4Fe-4S dicluster domain-containing protein: how changes in a nanobody play out at its surface

The target is the 4Fe-4S dicluster domain-containing protein from Bacillota, and the binder is a nanobody. Residues are numbered sequentially along each chain.

Target sequence: MDIKQEKPLTEKTEKPHPLSAMPKSKHIVVDTEACGGCLTCEFACSARHFEGVCNADYSAIQIGADMLDYHFDAAVCRQCRSASCVAVCKKGALKFDEHTGARYVDKELCIGCGLCVKACPFSDEKNPLIRRVRIGKKQVIVKCDLCHGFEDGPLCIKICPKQAVSLK

Starting nanobody: EVQLVESGGGLVQAGGSLRLSCAASGFTSSIYGMYWYRQAPGKEREWVAAIPITGIPQYADSVKGRFTISRDNSKNTVYLQMNSLKPEDTAVYYCNVEEYTKSQDEIDYWGQGTQVTVSS

Backbone model:
């Protein structure tokens, strides 16, 4: 008997949703009616992911203002099922974390080329969900990863004084 | 009211081709993702292909090089061109559409399915 032929079978139904094999992920959502524009979420995101540096440009979540209505806009990655950024990455640096559902950038594999930035259908200069940012001498891809490396989950949700940030 | 209408299924000999269509109507917001899934007798539904509104088409390994997904955004219609069909492609094919709302919710809609049968 060939032992390799008796390896455990891959269970296609381990997730209890037989209607979809391309799973939906939760993503960060900002209640723009509740948001006060303080930018605490941006500085928390920057500090967590970039060794304590508080620079809004390093934040994956970006808050903009609508001066006419006193409303704030939010740009943050939607963790898409059909993630174009993952598909276009030639270095395999964009990965999927099964625990959080995040499509995240592996900093050790990423070369900063920006193909993923160009590929995102929701992201542009007015609505920057994914960006290429110079940090020191490197080009770094900044994109929400649901804080996948942190056991306490997304910091932007915990720190928002208006409780305007949630996971949907 | 949102409606999805699949068409183009049928019986075809192995090696043949079929083109499936799914017309989506009744949406009040932008359609983001359009997908094809299939379910063979006695098996679970599996993903076949995806095309986001302005992204790169993606395919399951079992159909790469044989199937092509495309969309016509002016008609909110997604197509699946199936070439070099094999008996194992026999299944009910389902259209799945993802709507992006103002509240940043993603809502899924499913078609009723169209039968594809590939005879040897």
């Amino acid at each position: 008997m060939d032992i390799k032929q008796e390896k455990p079978l891959t269970e296609k139904t381990e997730k209890p949703h037989p209607l979809s094999a391309m799973p939906k992920s939760k993503h960060i959502v900002v209640d723009t009616e509740a948001c006060g524009g303080c930018l605490t979420c941006e500085f928390a995101c920057s500090a967590r992911h970039f060794e304590g540096v508080c620079n809004a440009d390093y934040s994956a979540i970006q808050i903009g203002a609508d001066m006419l209505d006193y409303h704030f806009d939010a740009a943050v990655c939607r963790q898409c099922r059909s993630a174009s950024c993952v598909a276009v990455c030639k270095k395999g640096a964009l990965k999927f974390d099964e625990h959080t559902g995040a499509r995240y950038v592996d900093k050790e594999l990423c070369i900063g080329c920006g193909l993923c930035v160009k590929a995102c259908p929701f992201s542009d200069e007015k609505n920057p969900l994914i960006r290429r940012v110079r940090i020191g001498k490197k080009q770094v891809i900044v994109k929400c990863d649901l804080c996948h490396g942190f056991e306490d989950g997304p910091l932007c949700i915990k720190i928002c004084p208006k409780q305007a940030v949630s996971l949907k | 009211e949102v409606q999805l209408v699949e068409s183009g299924g049928g019986l075809v000999q192995a090696g043949g081709s079929l083109r499936l269509s799914c017309a989506a109507s009744g949406f009040t917001s932008s359609i983001y993702g359009m997908y094809w899934y299939r379910q063979a007798p006695g098996k679970e539904r599996e993903w076949v292909a995806a095309i986001p509104i302005t992204g790169i088409p993606q395919y399951a390994d079992s159909v790469k090089g044989r199937f092509t997904i495309s969309r016509d955004n002016s008609k909110n219609t997604v197509y699946l061109q199936m070439n070099s069909l094999k008996p194992e492609d026999t299944a009910v094919y389902y259209c799945n559409v993802e709507e992006y709302t103002k509240s940043q919710d993603e809502i899924d809609y499913w078609g009723q399915g169209t039968q594809v049968t590939v005879s040897s």

Every structure and every binding outcome described here was computed, and none was measured.

Trial 1 introduced the mutation D108E into the starting design, which served as the first current lead. Asp108, in CDR3 of the binder, formed salt bridges with the target's Lys24 and Arg81. The mutation was strongly disfavored by the calculation, and the current lead stayed as it was. The model could not place the variant with confidence, so there were no new contacts to read. Glu keeps the negative charge and is only slightly longer, so the contacts do not explain so large a drop.

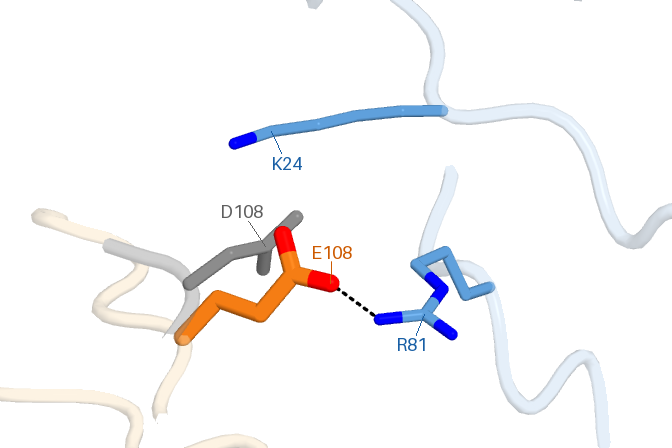
Close-up of D108E with the target's Lys24 and Arg81; the old side chain is gray, the new one orange and the target's residues blue. Here and below, any dashes link polar atoms that lie close in one sampled model; the description keeps to bonds found in a majority of the models.

Trial 2 combined P52R and I56T, both in CDR2. Pro52 made only light contact with the target's Ser82 and Ser84, while Ile56 lay against Val88. The pair was strongly disfavored by the calculation and was dropped. No reliable placement came out of the model. Thr is smaller and more polar than Ile, which may suit Val88 less well, but the trial cannot separate that from the effect of Arg52.

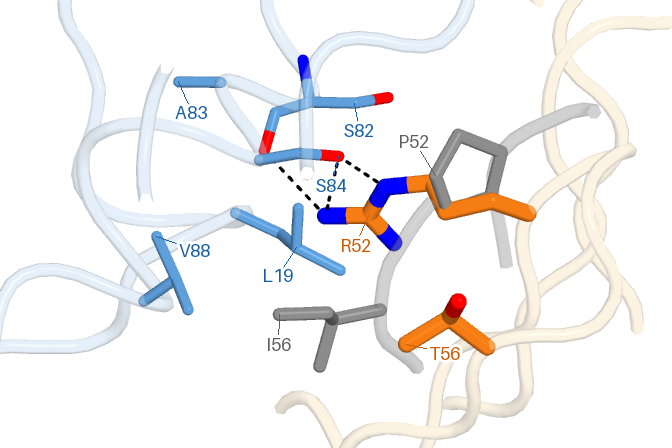
Close-up of P52R and I56T with the target's Leu19, Ser82, Ala83, Ser84 and Val88.

Trial 3 made the single mutation E98L in CDR3. Glu98 held a salt bridge with the target's Arg81. The calculation strongly disfavored the change, leaving the current lead in place, and the modelled complex lost its well-defined pose. The likely reason is charge: Leu cannot pair with Arg81 as Glu did.

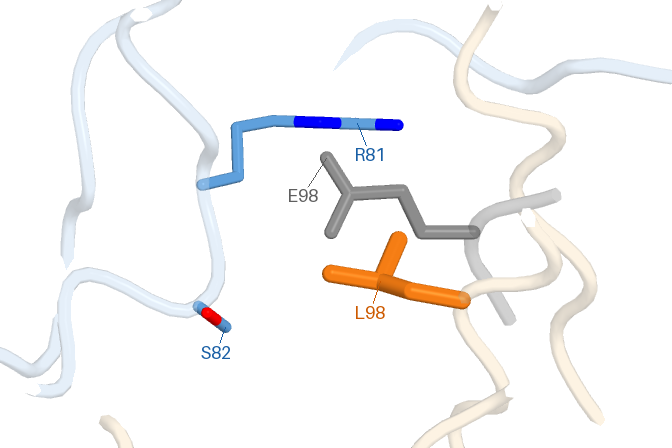
Close-up of E98L with the target's Arg81 and Ser82.

Trial 4 made G33H in CDR1. Gly33 had no steady contact with the target. The mutation was favored by the calculation, and the design carrying His33 became the current lead. His33 lightly touched Ser82, Pro121 and Phe122, and the whole pose shifted. The binder's Ile31 now rested against Phe122 and Ile53 against Pro121, while Tyr32 lost its contact with Phe122. Tyr35 exchanged a hydrogen bond to the Ser82 side chain for one to its backbone. His probably helped by offering an aromatic ring where Gly had no side chain, though the shift in pose may have mattered as much.

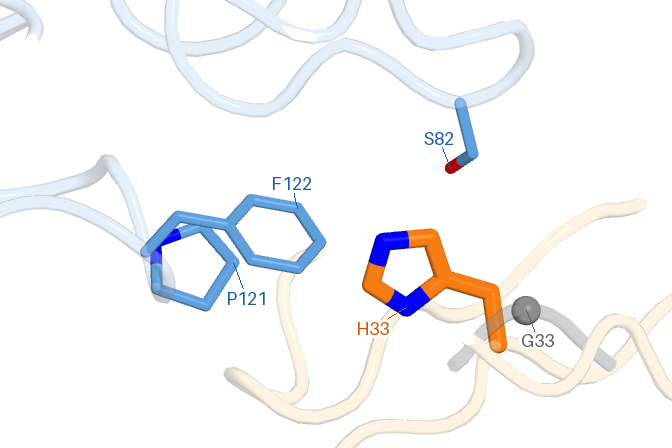
Close-up of G33H with the target's Ser82, Pro121 and Phe122.

Trial 5 brought together I56Y in CDR2 with N96S and D108N in CDR3. In the current lead, Ile56 sat against the target's Ala87, Asn96 hydrogen-bonded to Arg81, and Asp108 bridged Lys24 and Arg81. The set was strongly disfavored by the calculation and was not kept. The variant had no dependable pose. Asn108 is uncharged and could not keep the salt bridges, which may be part of the cause, but three changes at once leave the blame shared.

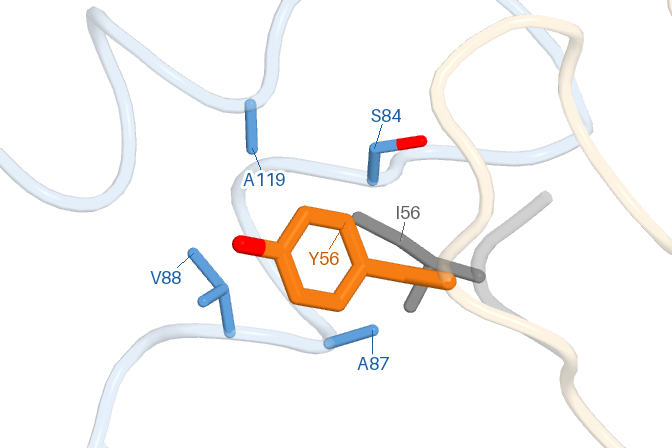
Close-up of I56Y with the target's Ser84, Ala87, Val88 and Ala119.

Trial 6 combined I31G in CDR1, P52L in CDR2 and D108S in CDR3. Ile31 rested against the target's Phe122, Pro52 against Ser82, and Asp108 held its salt bridges with Lys24 and Arg81. This combination, too, was strongly disfavored by the calculation, and the current lead stood. Again the model found no placement it could trust. Gly31 gives up a hydrophobic side chain and Ser108 gives up a charge; either loss could have contributed.

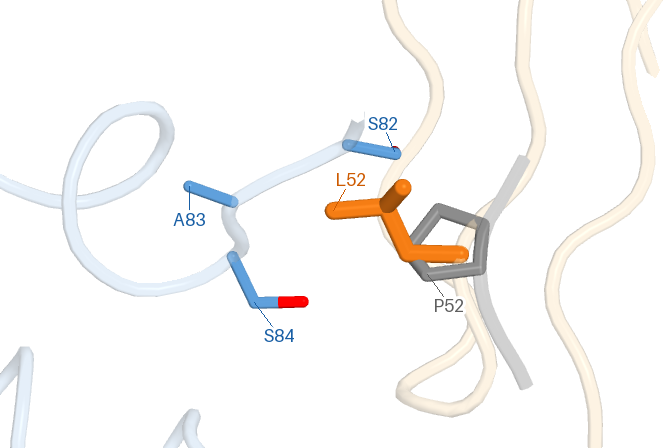
Close-up of P52L, laid onto the earlier design's pose, with the target's Ser82, Ala83 and Ser84.

Trial 7 made P52D alone in CDR2, where Pro52 lay against the target's Ser82. The mutation was neither favored nor disfavored by the calculation, so it was not carried forward. Asp52 hydrogen-bonded to Ser84, and His33 gained contacts with Ser82 and Phe122. In exchange, the binder's Thr54 lost its hydrogen bond to Ser84, and Glu106 lost a salt bridge with Arg78. These gains and losses may have roughly cancelled out.

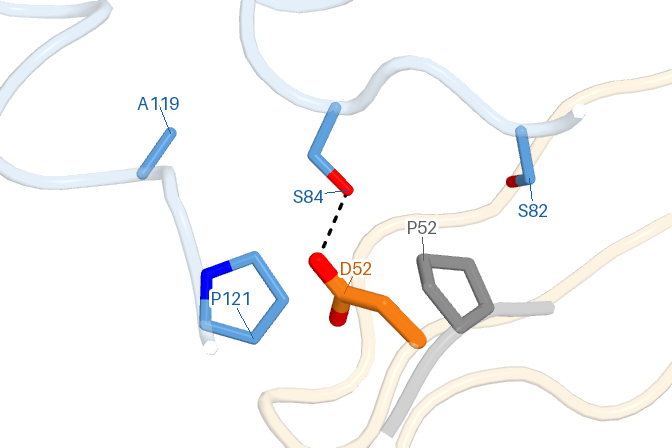
Close-up of P52D with the target's Ser82, Ser84, Ala119 and Pro121.

Trial 8 returned to CDR3 with the single mutation D108Q. Asp108 still paired with Lys24 and Arg81 of the target. The calculation strongly disfavored the replacement, and the current lead was unchanged. The variant could not be placed with confidence. Gln is polar but carries no charge, so the loss of both salt bridges is a plausible cause.

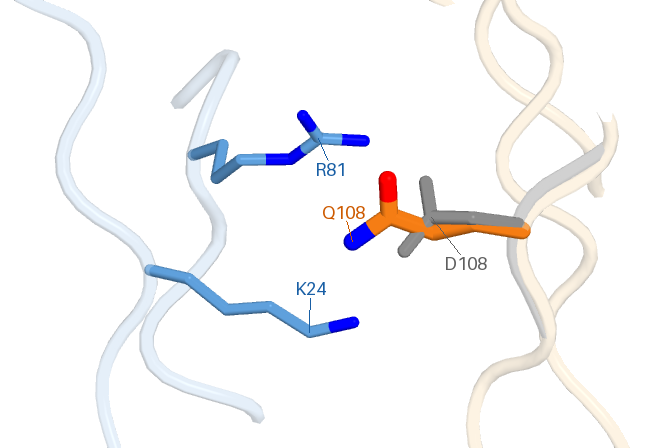
Close-up of D108Q, laid onto the earlier design's pose, with the target's Lys24 and Arg81.

Trial 9 paired T54I in CDR2 with D108G in CDR3. Thr54 hydrogen-bonded to the target's Ser84 and lay against Pro121, while Asp108 bridged Lys24 and Arg81. The pair was strongly disfavored by the calculation and was set aside. The predicted pose was lost. Gly108 has no charge to offer the two basic residues, and Ile54 cannot make a side-chain hydrogen bond, but the trial does not show which mattered more.

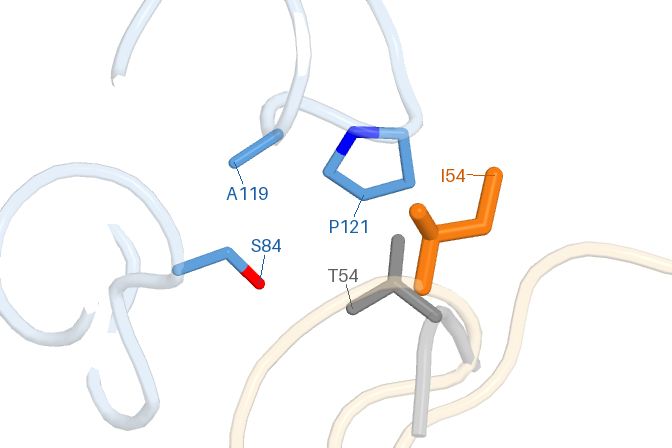
Close-up of T54I, laid onto the earlier design's pose, with the target's Ser84, Ala119 and Pro121.

Trial 10 joined T54G in CDR2 with Y100W and E106Y in CDR3. Thr54 made the contacts just described. Tyr100 rested against the target's Arg78, Cys80 and Phe122, and Glu106 touched and hydrogen-bonded to His27 and formed a salt bridge with Arg78. Together these mutations were disfavored by the calculation, and the current lead remained. Gly54 had no steady contact, Trp100 lay against His27, Arg78 and Phe122, and Tyr106 moved to Lys24. Elsewhere, Tyr32 regained Phe122 and His33 gained contacts at Cys80 and Ser82, but Ile31 lost Phe122 and Gln104 lost Val29. The polar contacts lost at positions 54 and 106 may have outweighed the gains.

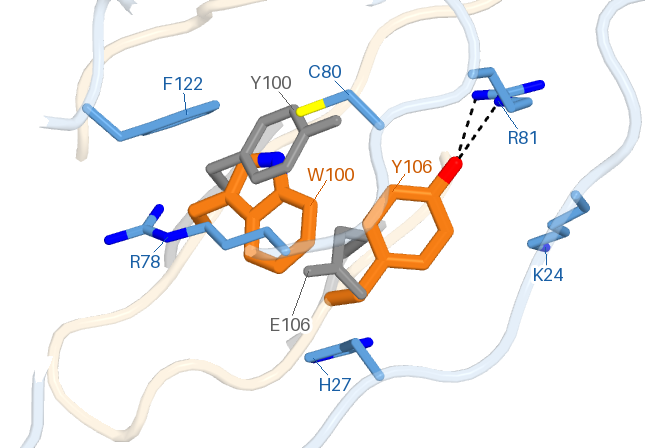
Close-up of Y100W and E106Y with the target's Lys24, His27, Arg78, Cys80, Arg81 and Phe122.

Trial 11 combined P52D and T54K in CDR2. Pro52 lay against the target's Ser82; Thr54 hydrogen-bonded to Ser84 and touched Pro121. The pair was favored by the calculation, and both mutations passed into the new current lead. Asp52 hydrogen-bonded to Ser84, while Lys54 reached the backbone of Lys118 and Cys120 and kept its contact with Pro121. Tyr32 gained Pro121 and Phe122, and His33 gained a hydrogen bond to the Ser82 backbone. Ile31, Ile53 and Glu106 each lost a contact. Since P52D alone had made little difference, the new hydrogen bonds of Lys54 probably mattered, although T54K was never tried alone.

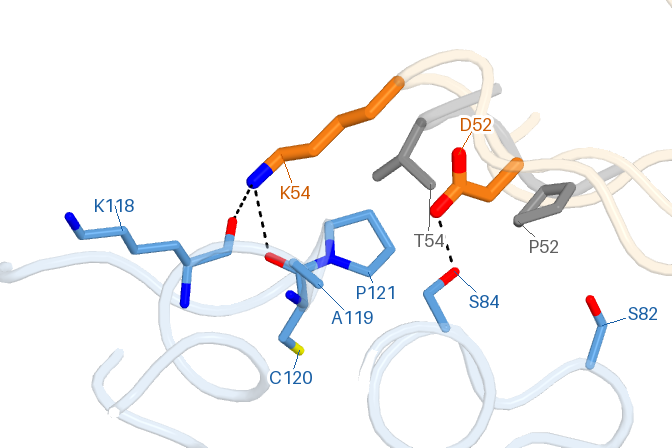
Close-up of T54K and P52D with the target's Ser82, Ser84, Lys118, Ala119, Cys120 and Pro121.

Trial 12 paired Y32W in CDR1 with Y100Q in CDR3. Tyr32 rested against the target's Pro121 and Phe122, and Tyr100 against Arg78 and Phe122. The calculation strongly disfavored the two together, and neither was kept. Trp32 had no steady contact, while Gln100 hydrogen-bonded to Arg78 and still touched Phe122. The likely cost was aromatic contact with this part of the target, lost at position 32 and weakened at position 100.

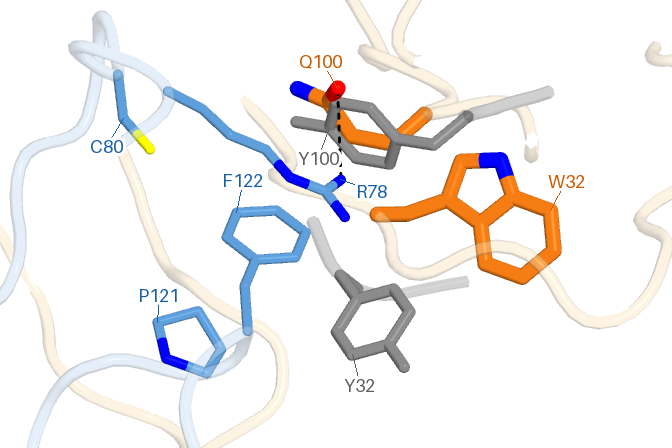
Close-up of Y100Q and Y32W with the target's Arg78, Cys80, Pro121 and Phe122.

Trial 13 combined N96Y and E106I, both in CDR3. Asn96 hydrogen-bonded to the target's Arg81, and Glu106 lay against His27. The combination was disfavored by the calculation, so the current lead held. Tyr96 kept the hydrogen bond and Ile106 kept the contact with His27. Away from the mutations, Ile56 lost Ser84 and Asp108 lost its salt bridge with Arg81. The contacts at the two changed positions do not explain the result.

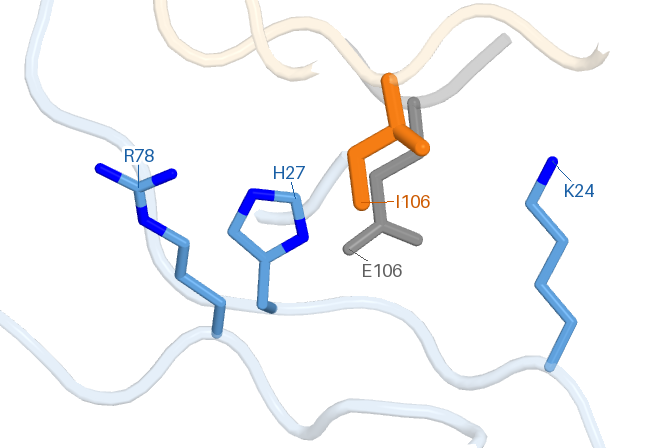
Close-up of E106I with the target's Lys24, His27 and Arg78.

Trial 14 made Q104M alone in CDR3. Gln104 hydrogen-bonded through its backbone to the target's His27, through its side chain to the backbone of Val30, and also lay against Val29. The calculation was indifferent to the mutation, which was not carried forward. Met104 kept the backbone bond and the contact with Val29, lost the bond to Val30 and gained contact with Arg78. One polar contact seems to have been traded for more side-chain packing.

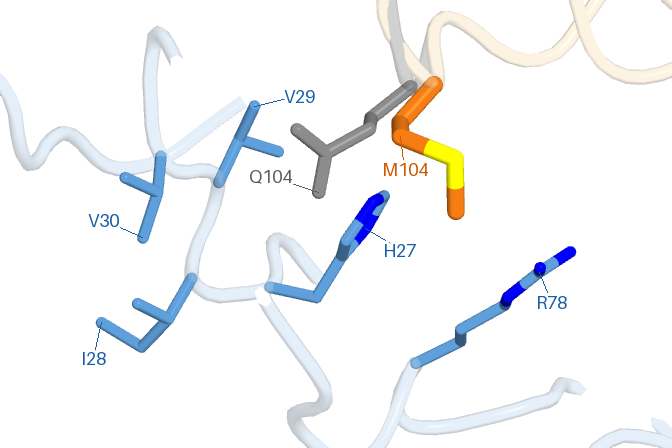
Close-up of Q104M with the target's His27, Ile28, Val29, Val30 and Arg78.

Trial 15 tested D108E again, now in the current lead rather than the starting design. Asp108 bridged the target's Lys24 and Arg81. This time the mutation was neither favored nor disfavored by the calculation, and the current lead kept Asp108. Glu108 held both salt bridges, which fits the preserved charge. The contacts do not show why the same change had fared so differently in the starting design.

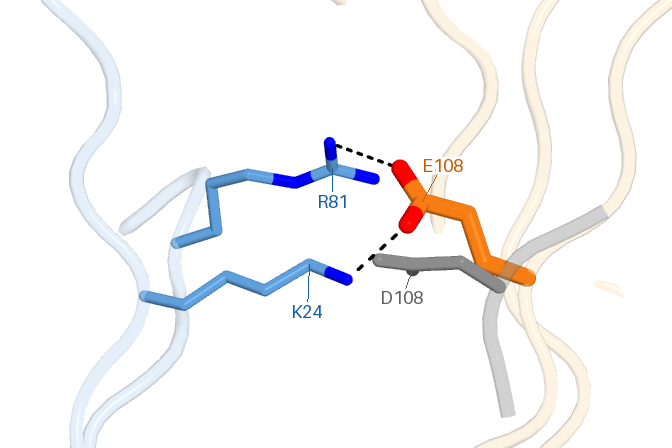
Close-up of D108E with the target's Lys24 and Arg81.

Trial 16 combined K54L and Q58N in CDR2 with E98I in CDR3. Lys54 hydrogen-bonded to the backbone of the target's Lys118 and Cys120 and lay against Pro121. Gln58 touched Met22 and Ala87 and hydrogen-bonded to Ser82, while Glu98 paired with Arg81. The set was strongly disfavored by the calculation and was discarded, with no trustworthy pose. Leu54 and Ile98 both replace charged side chains with greasy ones, a probable but unseparated cause.

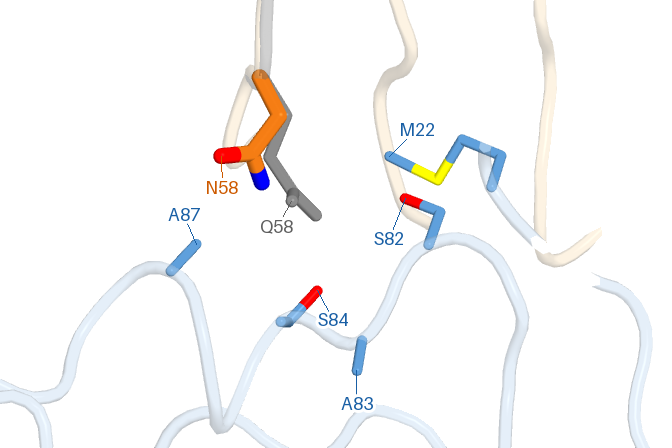
Close-up of Q58N, laid onto the earlier design's pose, with the target's Met22, Ser82, Ala83, Ser84 and Ala87.

Trial 17 brought together Q104M, E106R and D108E in CDR3. Gln104 contacted the target's His27, Val29 and Val30 as before, Glu106 lay against His27, and Asp108 bridged Lys24 and Arg81. The trio was favored by the calculation, and all three mutations entered the current lead. Met104 kept its backbone bond to His27 and lay against His27, Val29 and Arg78. Arg106 hydrogen-bonded to the backbone of Ser25 and Arg78 while still touching His27, and Glu108 kept only the bridge to Lys24. Q104M and D108E had each been neutral alone in this same lead, so Arg106 is a likely contributor, but it was not tested by itself.

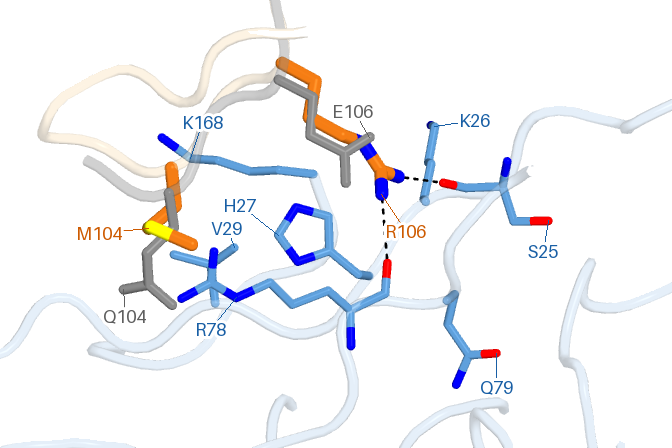
Close-up of Q104M and E106R with the target's Ser25, Lys26, His27, Val29, Arg78, Gln79 and Lys168.

The design from trial 17 was the overall best. It carries G33H, P52D, T54K, Q104M, E106R and D108E, and was very strongly favored by the calculation over the starting design.

Final nanobody: EVQLVESGGGLVQAGGSLRLSCAASGFTSSIYHMYWYRQAPGKEREWVAAIDIKGIPQYADSVKGRFTISRDNSKNTVYLQMNSLKPEDTAVYYCNVEEYTKSMDRIEYWGQGTQVTVSS

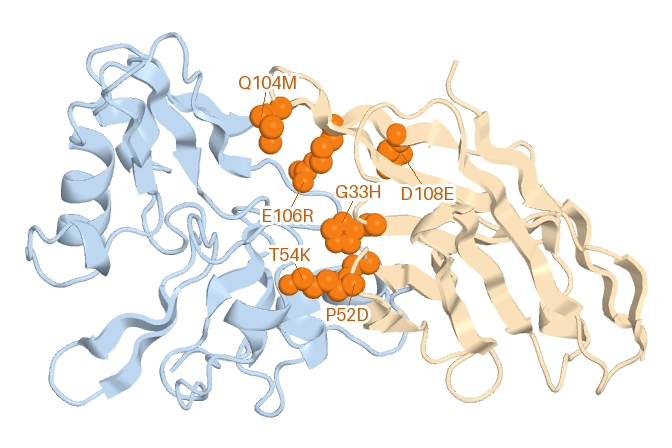
The whole final complex, with the target pale blue, the binder pale orange and the side chains that differ from the start shown as orange spheres.

Taken together, the predictions favor a binder that sets acidic side chains against the target's basic residues and aromatic ones against its Pro121 and Phe122. Position 98 calls for Glu, facing Arg81: Leu alone failed, and Ile failed in company. Position 108 calls for an acid near Lys24. Gln alone was strongly disfavored, and Asn, Ser and Gly fell in combinations. Asp and Glu were interchangeable in the later lead, though not in the starting design. Asp105, never varied, pairs with Lys168 in the final model.

In CDR1, His33 was preferred to Gly, and Tyr32 and Tyr100 are best left as Tyr, since every set that altered either one lost ground. In CDR2, Lys54 suits the exposed backbone at Lys118 and Cys120, with Asp52 beside it as a harmless or helpful partner. Ile56 and Gln58 are also safest kept, although their replacements were tested only in groups. In CDR3, Arg106 looks promising for reaching the backbone of Ser25 and Arg78, whereas Tyr and Ile there appeared only in disfavored sets. Position 104 tolerates Gln or Met. What the predictions most clearly warn against is removing the negative charge at 98 or 108.